# Side-chain swaps in a minibinder against peptidyl-tRNA hydrolase

Target, peptidyl-tRNA hydrolase from Bacteroidota: MANNEPKQVLVWRADLRNSNGQKVRTGKIAAQLAHASLGAILNYNLCDYTKLPTPVRQWLEGRFTKICVSVDSEHELLEIYNKAIQTGINVKLIKDAGLTEFNGVPTLTCLCLGPDYPSVIDPITSHLRLL

Starting binder: GVEINLDLKNAKLIALEITENEDGENPVIIYLIIKKDEDGEDITYKFTIMPSQSDPSGATLMADRLTEDGEDLVYGYYAKSIEDAEAEIDKFVN

The predicted pose of the binder on its target:
């Protein structure tokens, strides 16, 4: 079973709308989630490979498994973020400057948890809807 | 008019900006705070407290580390009030 395979979980704010009331464009969502995934792994010193936690090293040597889920508010996003911080799970929170799509307001858009084992991440994210 | 309620012990407030809406409600507050790292070098943080879009009584706290290359988001917190956000700033820097 692949139940021990490390993964990243990406959390998007599905409530985000542009000034016309439309959902954020797919290309922007993809770019933001890519930033989160990259930012999360770059929290580690990749030049010191032998000191990486085992699930991180396994993820880098494998197929880069990612699960994308969503929340419906800034509050829910920050609840996930703060829980990760409090429990010591690697996390990267992404802020968009907001200059073109969010009426000039800095906007928290997404985050990435891990990579880590499902047993570590799932308590935080398993209730969330797939993106 | 917002009173500063920071209790900084190991850091120094170097700038403050407050922007209020027309009714004097829902301010955006920016604190620039400097502290020393373990090597004695300066770290500059920008803390932004903004009104919550999802809860009229709540606020969002964001912390950016400022460098010569720009700003890096290093912390976020959903606060119940401005006072809660200020207490969280104290915890972060002290």

All structures and binding outcomes were computed rather than measured.

Variant 1. Carrying Q53I, D64N, G76D and Y78F, the binder was predicted to be far weaker than the starting design. Originally, binder Asp64 formed a salt bridge with target Lys95, and the backbone of binder Gly76 hydrogen-bonded to target Asn82. Losing the charge at 64 or crowding position 76 may have hurt, but the new contacts could not be modelled reliably.

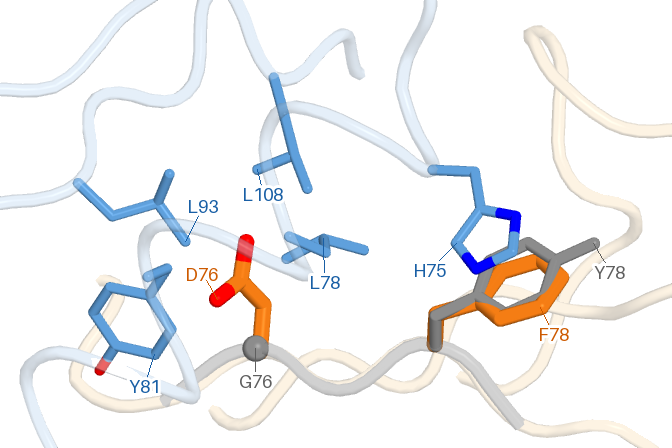
G76D and Y78F overlaid on the earlier pose near target His75, Leu78 and Tyr81, with old side chains gray, new ones orange and target residues blue. The close-ups each come from a single predicted structure, whose polar contacts are dashed; the text follows the consensus of the predictions, so the two can differ.

Variant 2. The G76D, Y77W variant was predicted to associate far less readily than the starting design. Binder Tyr77 had only grazed target Leu78 and Asn82, and the variant had no dependable placement. Aspartate at binder position 76 may have brought a charge too near the target's leucines, although the bulky tryptophan could also have contributed.

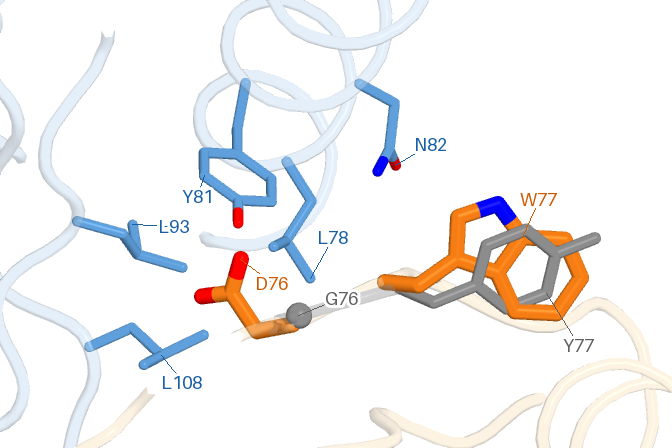
G76D and Y77W overlaid on the earlier pose near target Leu78, Tyr81 and Asn82.

Variant 3. M62F, D64A, E71I and Y77T brought a large predicted impairment. Binder Met62 had rested against target Lys95 and Leu108, where a rigid ring might fit less easily, and alanine could not keep the salt bridge of binder Asp64. The new arrangement was uncertain.

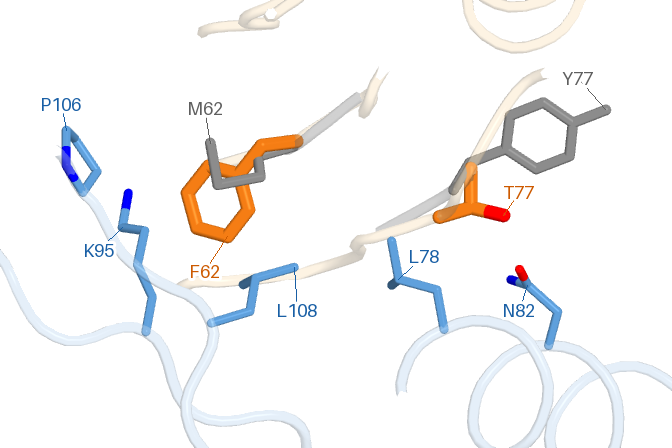
M62F and Y77T overlaid on the earlier pose near target Leu78, Lys95 and Leu108.

Variant 4. With S54N and D64S, the binder was expected to be far weaker than the best design so far. Binder Ser54 had only brushed target Ser73 and His75, so losing the charge facing target Lys95 seemed the likelier cause. No reliable complex was available to check this.

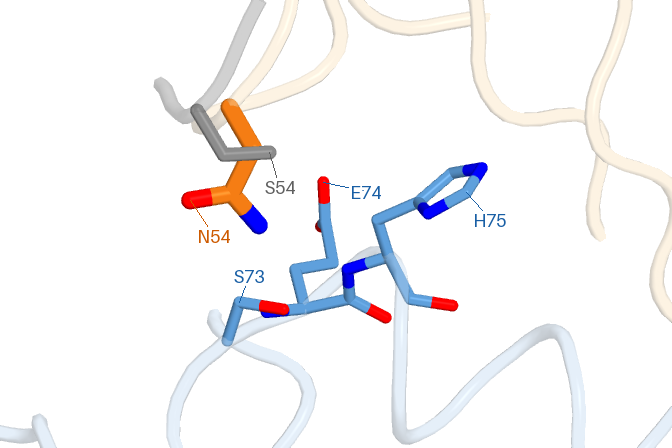
S54N beside target Ser73, Glu74 and His75.

Variant 5. The S54N, E71S, L73M, Y78M variant was modelled as associating far less readily. Binder Leu73 had lain against target Leu93, and binder Tyr78 against target His75 and Leu78. Flexible methionines may have replaced those shapes poorly, though their contacts remained unresolved.

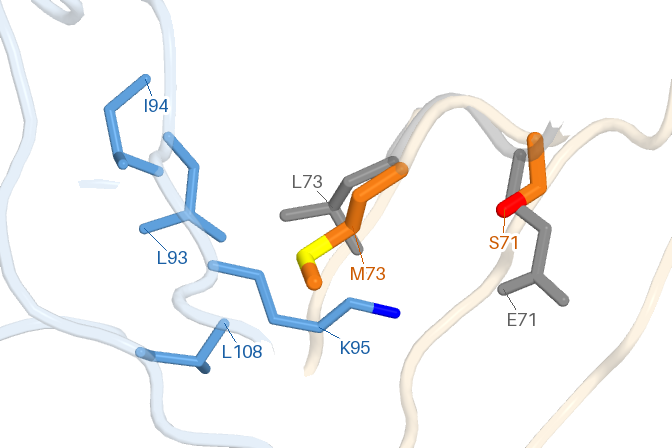
L73M and E71S overlaid on the earlier pose near target Leu93, Ile94 and Lys95.

Variant 6. L73P and Y77K produced a predicted impairment. The binder shifted, with its Pro73 meeting target Ile85 instead of Leu93, while its Lys77 skimmed target Leu78. Binder Met50 took over target Lys95 and Leu108 from binder Met62. Proline lacks a backbone NH and may have distorted the strand.

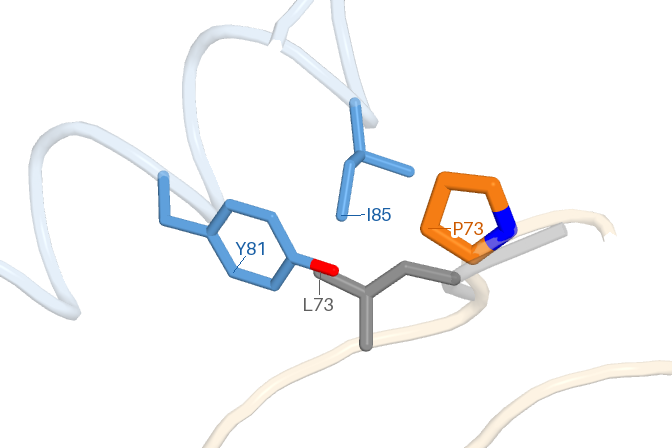
L73P near target Tyr81 and Ile85, with the old binder overlaid on the new pose.

Variant 7. Carrying M62Q and V74F, the binder was predicted to be far weaker. Binder Gln62 stayed against target Lys95 and Leu108, adding hydrogen bonds to Lys95 and the target's Pro106 backbone. Binder Phe74 gained a backbone hydrogen bond to target Tyr81. These apparent gains did not explain the result.

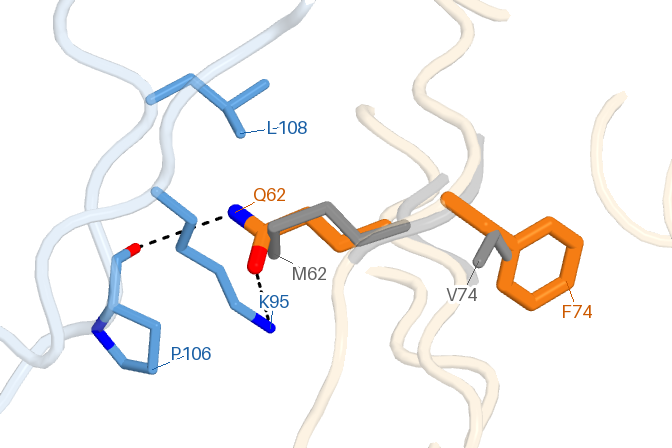
M62Q and V74F with target Lys95, Pro106 and Leu108.

Variant 8. The Y75F, Y78A variant was expected to associate far less readily, and could not be placed with confidence. Binder position 75, previously against target Tyr81, lost only a hydroxyl. Binder position 78 lost the whole ring that had covered target His75 and Leu78, plausibly the greater cost.

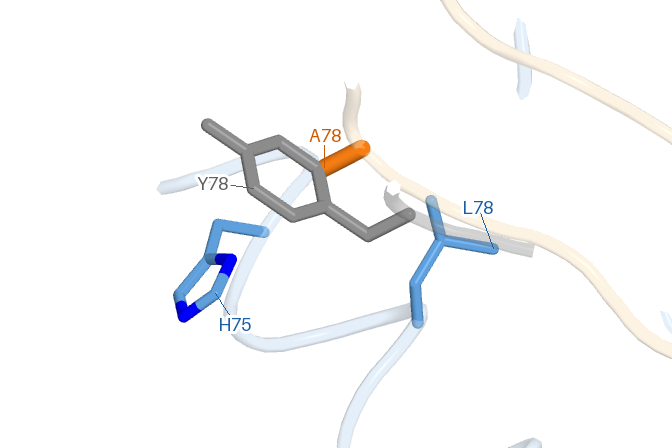
Y78A beside target His75 and Leu78.

Variant 9. Q53D and L73G gave a large computed impairment. Binder Asp53 formed a salt bridge with target Arg13 but approached the target's like-charged Asp15 and Glu74. Binder Gly73 gave up the packing against target Leu93, the pose moved, and binder Asp64 lost target Lys95. Repulsion and lost packing may both have contributed.

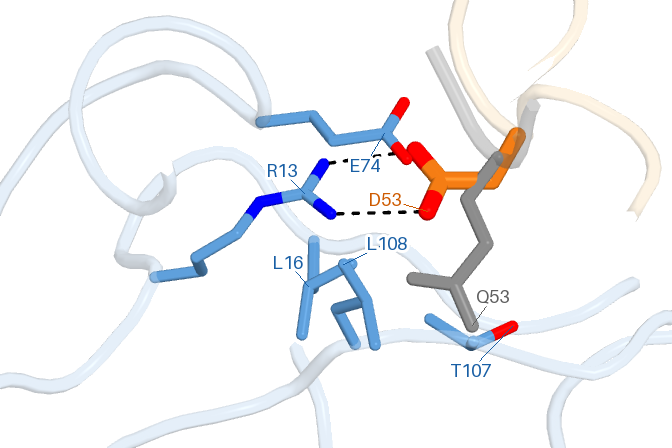
Q53D near target Arg13, Glu74 and Thr107, with the old binder overlaid on the new pose.

Variant 10. With Y75F, G76A, Y78A and E88Q, the binder was predicted to be weaker. Its Phe75 scarcely reached target Tyr81, its Ala76 met target Leu108 but lacked the bond to target Asn82, and its Ala78 kept target Leu78 but not His75. Binder Gln88 made no lasting contact. The losses apparently outweighed gains elsewhere, including a salt bridge from binder Glu71 to target Lys95.

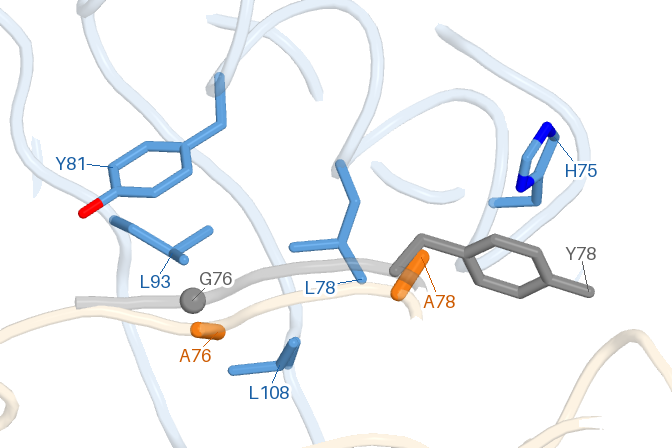
G76A and Y78A near target His75, Leu78 and Leu108.

Variant 11. The Q53Y, D72H variant was predicted to associate far less readily, with no trustworthy binding geometry. Histidine, being mostly neutral, would poorly replace binder Asp72 in its salt bridge with target Lys92. Tyrosine might also have crowded the binder loop near target Arg13.

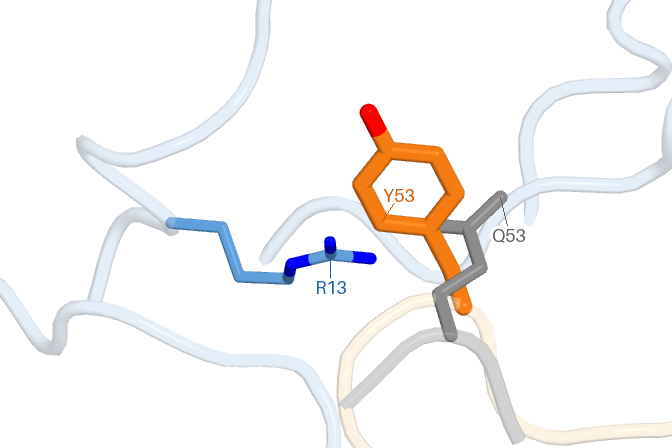
Q53Y overlaid on the earlier pose near target Arg13.

Variant 12. D64L and L73F led to a large predicted impairment and left the contacts undetermined. Leucine could not pair with the charge of target Lys95, while phenylalanine may have been too bulky against target Leu93.

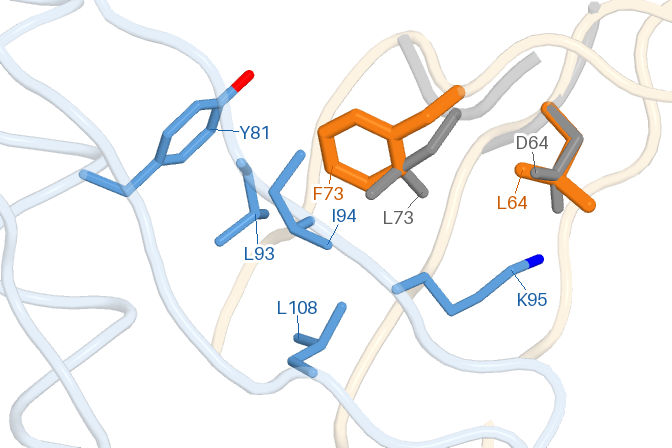
L73F and D64L overlaid on the earlier pose near target Tyr81, Leu93 and Lys95.

Variant 13. Carrying T60S and D72Y, the binder was modelled as far weaker, and its position was unclear. Binder Thr60 had both hydrogen-bonded to and pressed against target Glu74, and serine retained the hydroxyl without the methyl group. Tyrosine removed the negative charge facing target Lys92. Either loss could have mattered.

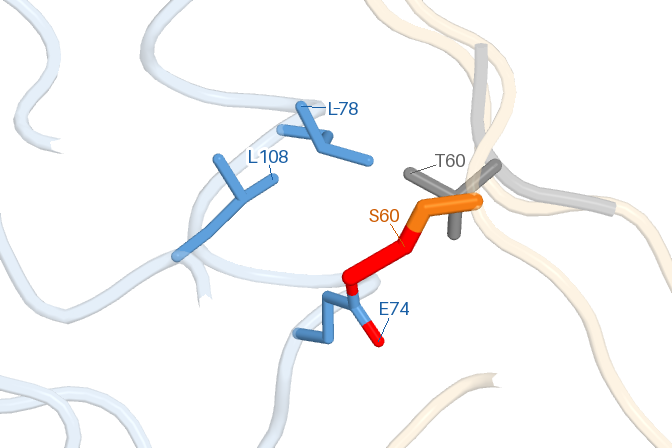
T60S near target Glu74, Leu78 and Leu108.

Variant 14. The M62I, D64N variant was expected to associate far less readily than the starting design, still the best design so far. Both replaced residues had engaged target Lys95. Shorter, branched isoleucine and neutral asparagine may have compromised packing and charge pairing together, although no credible complex emerged.

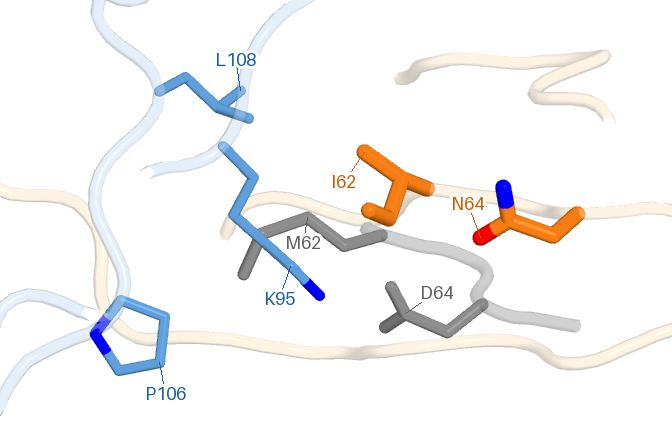
M62I and D64N near target Lys95, Pro106 and Leu108.

Variant 15. V74F and Y75F yielded a predicted improvement, and both swaps were kept. Binder Val74 had hardly reached target Tyr81, whereas Phe74 hydrogen-bonded to it through the backbone, and binder Phe75 preserved the ring packing. Binder Gln53 and Ser54 also gained contacts with target Glu74 and His75, suggesting better overall seating. The presence of V74F here pointed to M62Q as the likelier liability in variant 7.

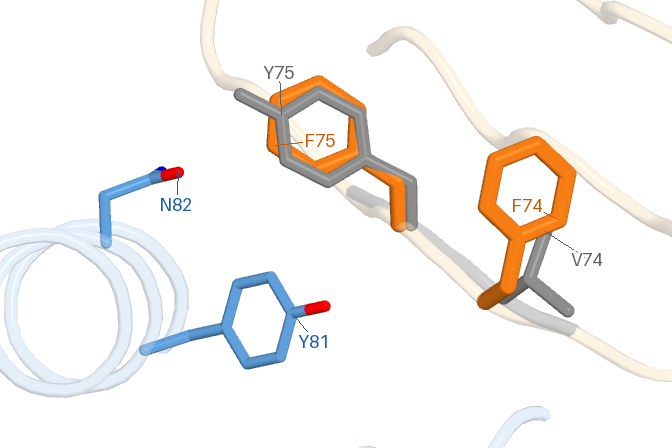
Y75F and V74F beside target Tyr81 and Asn82.

Variant 16. With Q53A and S54Q, the binder was predicted to be far weaker than variant 15. Binder Gln53 had hydrogen-bonded to target Arg13, and binder Ser54 to the backbone of target Glu74 and His75. Alanine removed a polar side chain, and glutamine may have been too long to replace serine, but the new contacts were uncertain.

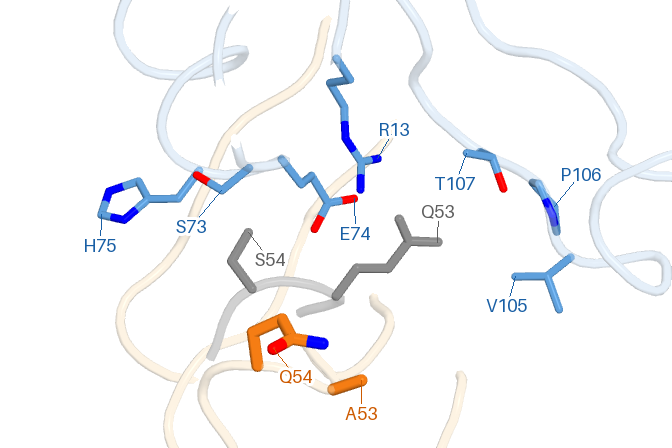
S54Q and Q53A overlaid on the earlier pose near target Arg13, Glu74 and His75.

Variant 17. The N26I, F75Y variant was predicted to associate more readily than variant 15 and became the best design so far. The binder's restored Tyr75 lay against target Tyr81 as phenylalanine had, and its position 26 made no stable contact before or after. A new hydrogen bond from binder Ser52 to target Glu74 may have helped, but neither swap could be credited alone.

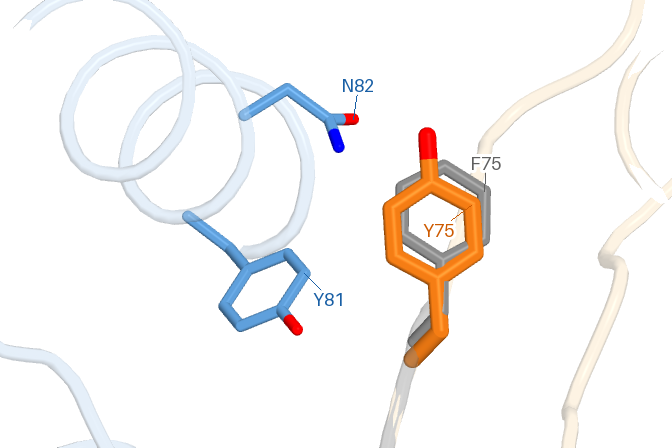
F75Y beside target Tyr81 and Asn82.

Variant 18. T19E, M50Q, Q53T and A87K gave a computed improvement over variant 17 and were carried forward. Binder Gln50 hydrogen-bonded to the backbone of target Pro106, which methionine had only grazed. Binder Thr53 kept the bonds to target Arg13 and Glu74 and traded one to target Thr107 for another to Glu74. Binder Ser54 settled against target Glu74 but lost its bond to target His75. Binder positions 19 and 87 had no persistent contacts, so the new polar pairings were a plausible, unproven explanation.

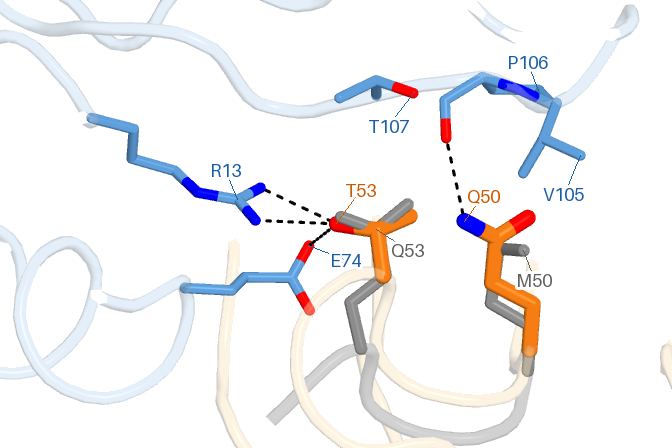
Q53T and M50Q near target Arg13, Glu74 and Pro106.

Variant 19. Carrying I18V and D84E, the binder was predicted to be about as strong as variant 18, and the swaps were not kept. Both were conservative changes at positions without steady target contact. The salt bridge from binder Asp72 to target Lys92 disappeared without evident cost.

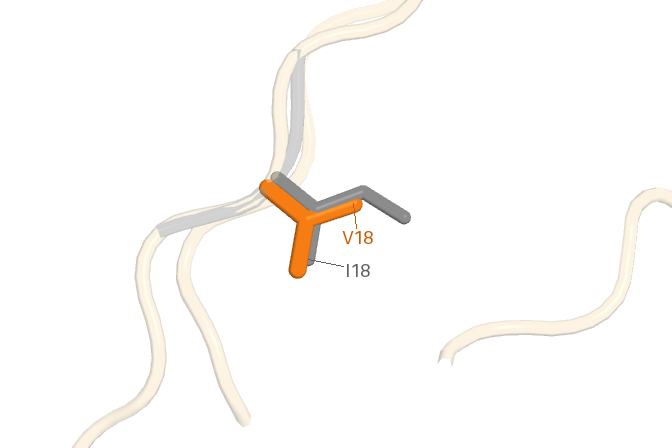
I18V, with no target residue near enough to draw.

The best design overall was variant 18: GVEINLDLKNAKLIALEIEENEDGEIPVIIYLIIKKDEDGEDITYKFTIQPSTSDPSGATLMADRLTEDGEDLFYGYYAKSIEDAEKEIDKFVN

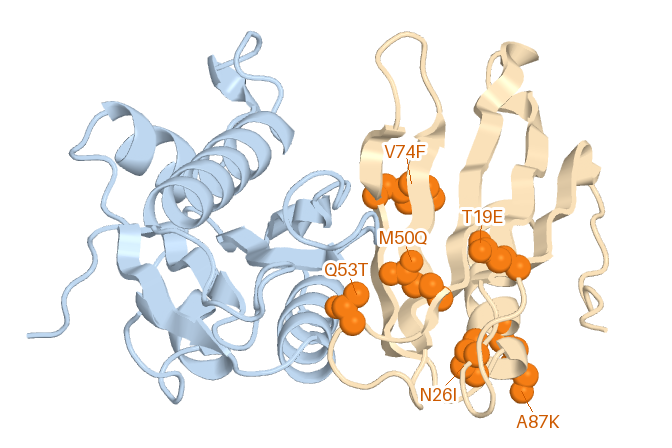
The final complex, with the target pale blue, the binder pale orange and side chains differing from the start as orange spheres.

This design carried T19E, N26I, M50Q, Q53T, V74F and A87K. It was predicted to bind far better than the starting design, with a confidently modelled interface.

The predictions favored hydrophobic and aromatic packing from two binder strands: Met62 against target Lys95, Pro106 and Leu108, Leu73 against target Leu93, a ring at 75 against target Tyr81, and Tyr78 against target His75 and Leu78. Binder Phe74 and Gly76 supplied backbone hydrogen bonds to target Tyr81 and Asn82. Acidic side chains complemented this patch, with binder Asp64 and Glu71 facing target Lys95, and binder Asp72 making a possibly dispensable salt bridge with target Lys92.

They also favored neutral, mostly small hydrogen-bonding residues around target Glu74, namely binder Ser52, Thr53, Ser54 and Thr60, with Thr53 also reaching target Arg13. Binder Gln50 suited the backbone of target Pro106.

The predictions disfavored variants that replaced binder Met62, Leu73 or Tyr78, removed the charge at 64 or 72, enlarged Ser54 or Gly76, or put an acidic, nonpolar or aromatic residue at 53. Because every variant combined swaps, these preferences remained inferences for any single position.